# Designing a nanobody against a HicB antitoxin

The target is a bacterial HicB family antitoxin, or possibly one domain of it, from a type II toxin-antitoxin system.

Target sequence: MNAALYPARIWREGGVYYVQFLDLENGFTFGNTLLEAQDMAADVLSALLASCIEHGAPIPEPSSRKGKDIYLIAPDAKVQAALLLRTARASRSQGEVAEAMGTTWQAYQKIEQPDANTTLSKLQKAAKVLGKRLVIELR

Starting nanobody: QVQLQESGGGLVQAGGSLRLSCVASGRNISLDAMVWFRQAPGKERKFVAAIGDFSTLYAESVKGRFTISRDNAKNTVHLQMNSLKPEDTAVYYCHSIRFQTREKYWGKGTQVTVSS

The predicted pose of the binder on its target:
């Protein structure tokens, strides 16, 4: 998982834009405009992924799918950061990463929470410890 | 057999309130988008409100006056209609959409009449 971009089908019917994520069965929403539907899609995706993180449930991987009605949706930046850190940590314990960062495991565990508001400096430090480079992208 | 049954319609004076209910049978609505549509005489059906697990959506003409809600344990969707206007007069239909399968169901409708 490199960017946490999830494909969603968005189509218009009866004056409403409907959204269904390809990889999340409960991932549906709607909007009065395409832009509103995309915004609502990001909110629903963020909520579902945050729930997976909080409850230790398997995090669905985004499929690769293209089409005229397929849109790539990113979760909220805080959720994305939590997902990327967890993925990069892989088989290492949170304690091992915390030690390498010079902090407690409890402090590191908070960084991987989906509601964490972690500074860019702290994310860069965590990425370096995990052998990664933090890259910021505006899409 | 999937059935949607609306209730709670009737005659009300302008400014009044009604609460519509839609009870589903033969299908668990927890994985559905539930939608209210309305149809005035001689007009096409128009969107009123929709509810999913994490979201609600309202037509601009009803925003602030109508509230959609659902009780998954009772397999029921509600539409609370406040500050009713004669323009709200229509048959109100409950609609269920399960997007993964594209299965769609309509209720038989309930009449709402708002007198001036």
């Amino acid at each position: 998982m490199n960017a946490a971009l999830y494909p969603a089908r968005i189509w218009r019917e009866g004056g409403v834009y409907y959204v269904q994520f390809l990889d999340l069965e409960n991932g549906f929403t709607f909007g009065n405009t395409l832009l509103e539907a995309q915004d609502m899609a990001a909110d629903v995706l963020s909520a579902l992924l945050a729930s997976c993180i909080e409850h230790g449930a398997p995090i669905p991987e985004p499929s690769s799918r293209k089409g005229k009605d397929i849109y790539l949706i990113a979760p909220d930046a805080k959720v994305q950061a939590a997902l990327l850190l967890r993925t990069a940590r892989a088989s290492r314990s949170q304690g091992e990463v915390a030690e390498a960062m010079g902090t407690t495991w409890q402090a590191y565990q908070k960084i991987e929470q989906p509601d964490a508001n972690t500074t860019l400096s702290k994310l860069q430090k965590a990425a370096k410890v995990l052998g990664k480079r933090l890259v910021i992208e505006l899409r | 057999q999937v059935q949607l049954q609306e209730s709670g319609g009737g005659l009300v004076q302008a400014g009044g309130s009604l609460r519509l209910s839609c009870v589903a049978s033969g299908r668990n609505i927890s994985l559905d988008a539930m939608v209210w549509f309305r149809q005035a005489p001689g007009k096409e059906r128009k969107f009123v409100a929709a509810i999913g697990d994490f979201s609600t959506l309202y037509a601009e003409s009803v925003k602030g006056r109508f509230t959609i809600s659902r009780d998954n344990a009772k397999n029921t969707v509600h539409l609370q209609m406040n500050s009713l206007k004669p323009e709200d007069t229509a048959v109100y239909y409950c609609h269920s959409i399960r997007f993964q399968t594209r299965e769609k169901y309509w209720g038989k409708g309930t009449q709402v009449t708002v007198s001036s």

The target's site spans strands carrying W11, E13, Y18, Q20, F28 and F30, neighboring loops, and a helical patch of V44, A47 and L48. Nanobody numbering is sequential, and CDR1 to CDR3 are its binding loops. All structures and binding changes here are computed, not measured. Each variant is built on the best design so far, the baseline, and compared with it.

1. What happens with F54→H and S55→E in CDR2? F54 rests on target V44, A47 and L48, while S55 hydrogen-bonds to target T29. Predicted binding is much weaker, and the baseline stays. No reliable pose emerges, but adding polarity and charge beside a hydrophobic patch is a plausible cost.

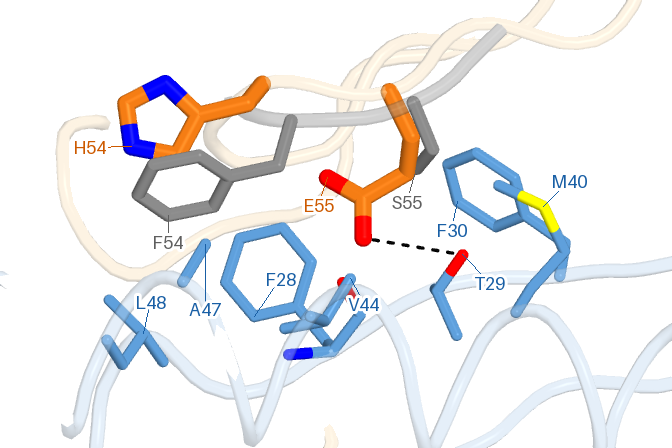
F54→H and S55→E near target T29, V44, A47 and L48, with old side chains gray, new ones orange and target residues blue. Dashes in these pictures mark polar contacts in a single prediction; only those that persist from model to model count as bonds in the text.

2. How do D32→K in CDR1 and F54→P fare? The nanobody's D32 only grazes target F28, whereas F54 covers the helical patch. The calculation disfavors the pair, so neither is kept. The complex is too uncertain to read; proline may cover the patch poorly, though the charge reversal could also matter.

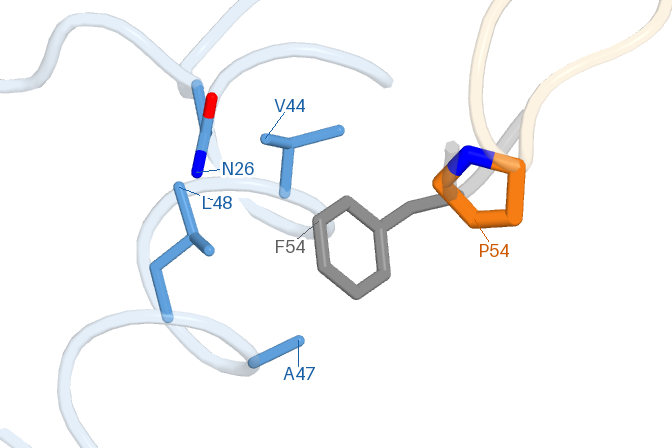
F54→P beside target V44, A47 and L48.

3. What follows from L31→T and A33→I in CDR1? L31 brushes target E25, N26 and F28, and A33 sits against target F28 and F30. The predicted effect is negative, and both are dropped. With no dependable pose, one can only suggest that branched isoleucine crowds the aromatic rings.

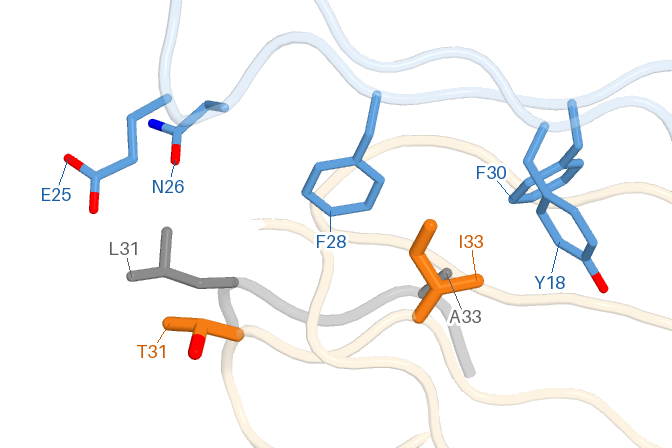
L31→T and A33→I near target E25, N26, F28 and F30.

4. What about A33→Q with I97→F in CDR3? A33 meets target F28 and F30, and I97 leans on target Y18. This variant is computed to be strongly unfavorable and is set aside. Its placement is unresolved, but both side chains grow, and either might overfill the space against the strands.

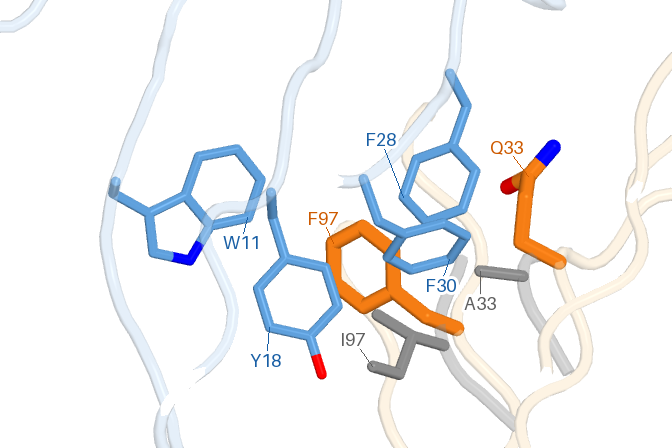
A33→Q and I97→F with target W11, Y18, F28 and F30.

5. What comes of I51→P in CDR2 with I97→A? I51 hardly reaches target F30, while I97 contacts target Y18. The pair is predicted to diminish binding sharply, leaving the baseline unchanged. No trustworthy pose results. Alanine may leave a gap at Y18, and proline may distort the start of CDR2.

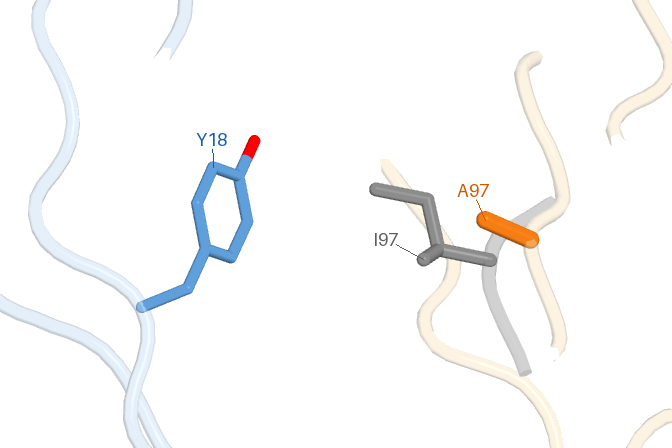
I97→A near target Y18, with the variant laid onto the earlier design's pose.

6. How does the nanobody take A33→L and S55→A? The old residues touch target F28 and F30 and hydrogen-bond to target T29, respectively. Predicted binding is far weaker, so the variant is discarded. The binding geometry is uncertain, but alanine lacks serine's hydroxyl, and leucine may be too bulky at 33.

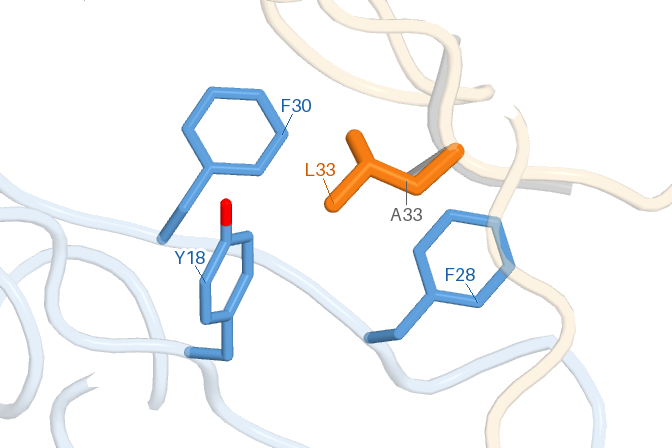
A33→L among target Y18, F28 and F30.

7. What do Q100→P and K104→R do in CDR3? Q100 lies against target Q20 and E25, and K104 forms a salt bridge with target E13. The calculation favors this variant, which becomes the baseline. P100 makes a backbone hydrogen bond to target Q20, and R104 keeps the salt bridge. Nanobody S55 gains contact with target F30, while F99 loses target Y18. Proline may steady the loop, but the two replacements cannot be credited separately.

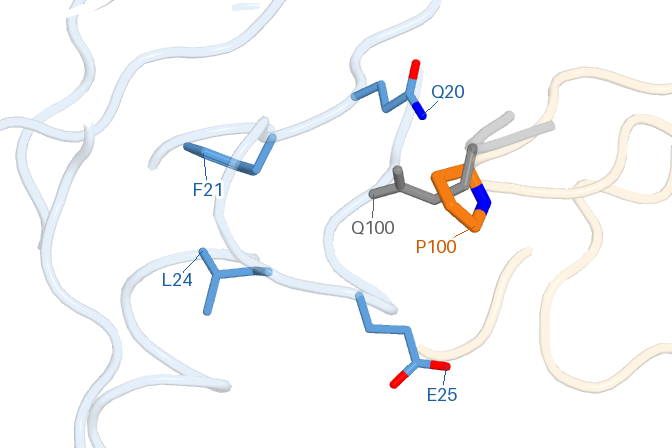
Q100→P near target Q20 and E25.

8. What is the effect of G52→A and F54→L in CDR2? G52 skims target F28 and F30, and F54 touches target V44, A47 and L48. Together they are predicted to boost binding, and both are carried forward. A52 now nestles against both rings, while L54 retains V44 and L48. The added methyl probably fills a small gap as leucine keeps the helical patch covered, though their shares are unknown.

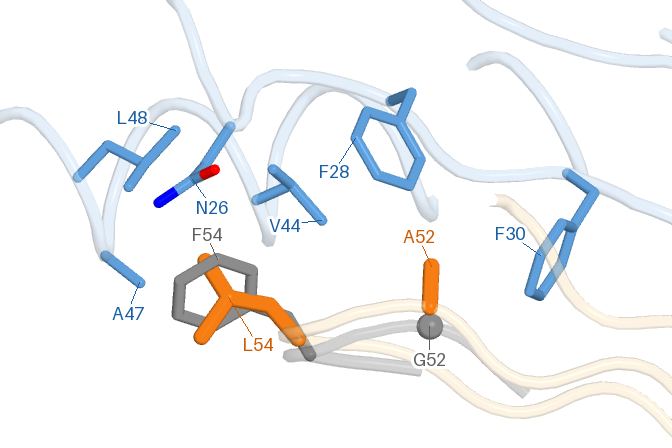
G52→A and F54→L with target F28, F30, V44, A47 and L48.

9. What does I97→F do alone? In the baseline, isoleucine rests on target Y18. The predicted effect is strongly negative, so isoleucine stays. F97 contacts target W11 and F28 instead, while nanobody A33 and S55 lose target F30 and P100 loses its bond to target Q20. The ring seems to push the interface out of alignment, which could also explain variant 4.

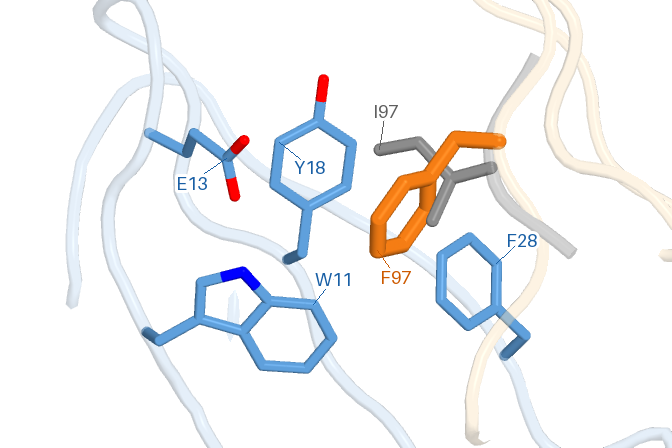
I97→F among target W11, Y18 and F28.

10. Does D53→E in CDR2 matter? The aspartate makes only glancing contact near target N26. Predicted binding is essentially unchanged, and the replacement is not adopted. E53 also just brushes N26, so the longer acid apparently finds no new partner.

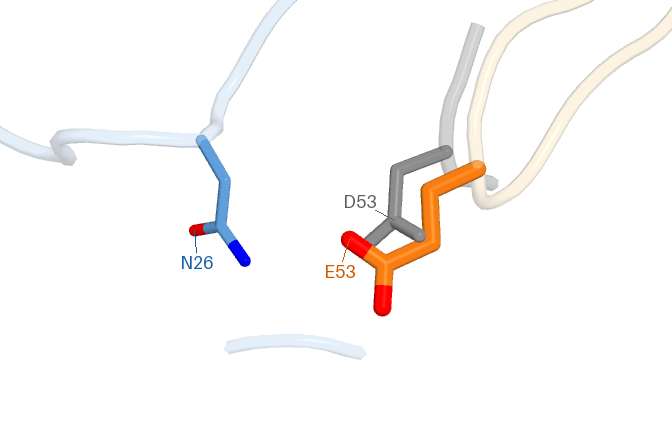
D53→E beside target N26.

11. Where do I51→S and P100→V lead? I51 scarcely touches target F30, and P100's backbone bonds to target Q20. The pair is computed to be unfavorable, and the baseline holds. S51 remains marginal, and V100 only grazes target Q20 and E25. Nanobody F99 regains target Y18, but A33 and S55 lose target F30, and R102 loses target W11. Either replacement might shift a loop and so loosen the fit.

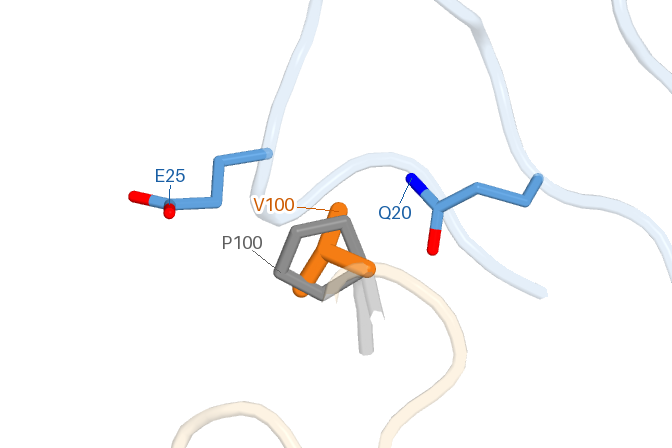
P100→V near target Q20 and E25.

12. What happens with R102→L in CDR3? The arginine touches target W11 and hydrogen-bonds to target Q20, but also presses against the positively charged target R9. Predicted binding is stronger, making this the new baseline. L102 keeps only the W11 contact. Relief from charge repulsion, with a hydrophobic side chain on the tryptophan, likely outweighs the lost hydrogen bond.

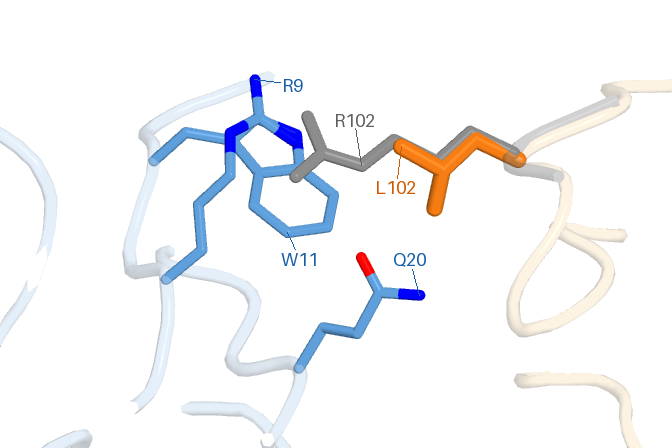
R102→L with target R9, W11 and Q20.

13. How do A50→R in CDR2 and F99→W in CDR3 turn out? A50 sits on target F30, and F99 contacts target W11, Q20 and F28. The calculation heavily disfavors them, and neither is retained. No convincing pose is found. Both add bulk at close contacts, and arginine may also bury a charge.

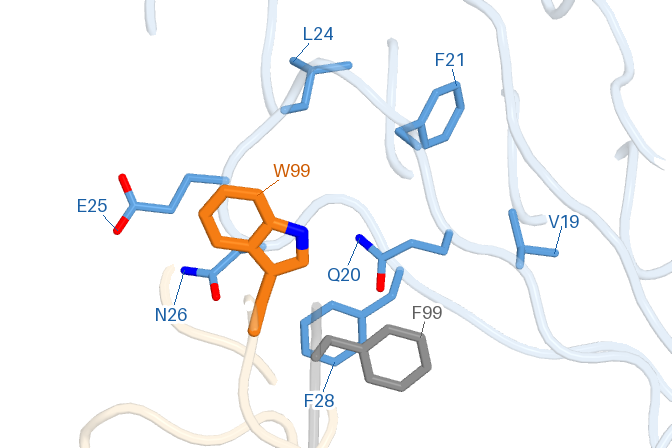
F99→W near target Q20, E25 and F28.

14. What if D53→E is joined by R98→N in CDR3? D53 grazes target N26, and R98 has no consistent target partner. The predicted effect is about neutral, so the baseline stands. E53 and N98 stay similarly uninvolved. The backbone bond to target Q20 passes from nanobody P100 to F99, which also regains target Y18, suggesting an even trade.

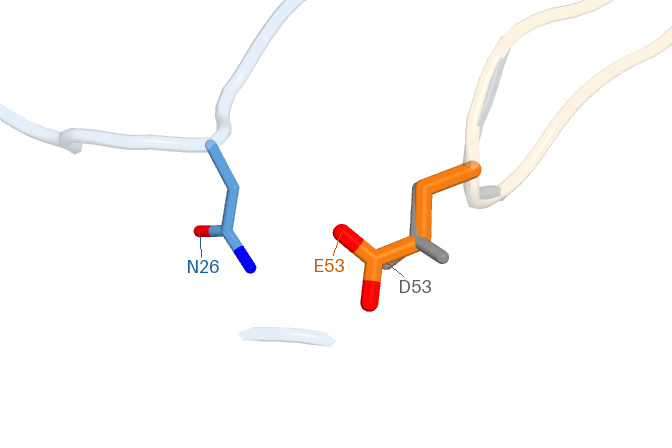
D53→E next to target N26.

15. What results from V35→Y in CDR1 and L57→K in CDR2? V35 lightly touches target Y18, while L57 lies across target F30, G31 and N32. The pair is predicted to diminish binding greatly and is not kept. The pose is unreliable; tyrosine may crowd Y18, and lysine may suit the F30 surface less well than leucine.

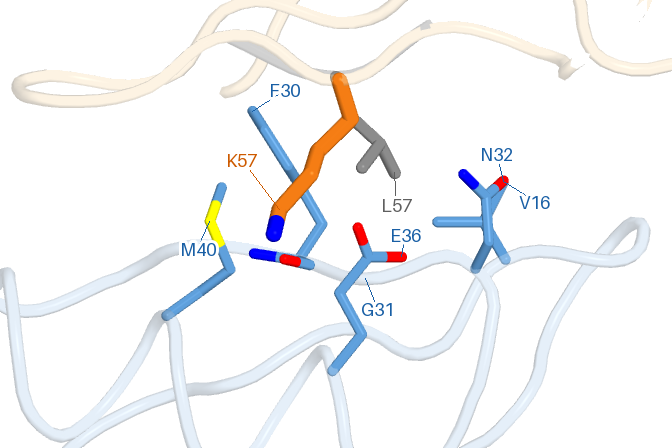
L57→K near target F30, G31 and N32, with the variant laid onto the earlier design's pose.

The best design overall is variant 12, carrying G52→A, F54→L, Q100→P, R102→L and K104→R. Its predicted binding is much stronger than the starting nanobody's, and its interface is modelled with confidence.

Final nanobody: QVQLQESGGGLVQAGGSLRLSCVASGRNISLDAMVWFRQAPGKERKFVAAIADLSTLYAESVKGRFTISRDNAKNTVHLQMNSLKPEDTAVYYCHSIRFPTLERYWGKGTQVTVSS

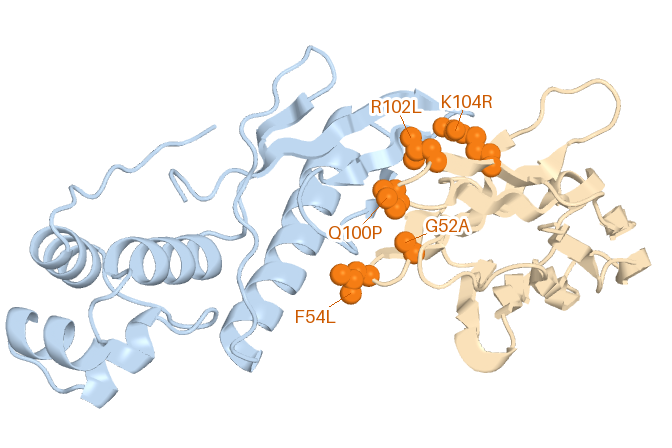
The whole final complex, with the target pale blue, the nanobody pale orange and side chains that differ from the start as orange spheres.

For this target, the predictions favor closely fitted hydrophobic side chains. Small alanines at nanobody positions 33, 50 and 52 sit against target F30, with L57 alongside, and L54 covers target V44 and L48. In CDR3, I97 meets target Y18, F99 spans target W11, Q20 and F28, and L102 rests on target W11. Framework F37 and F47 add contacts to target G14 and V16.

The favored design also has polar anchors: S55 to target T29, backbone bonds from Y58 and P100 to target N32 and Q20, and a positive residue at 104 facing target E13. Position 53 accepts either acid.

The clearest things to avoid, by these predictions, are phenylalanine at 97 and arginine at 102, beside target R9. Extra bulk at 33, 35, 50 or 99, histidine or proline at 54, and replacements at 51, 55 or 57 also look risky, although that evidence comes only from paired replacements.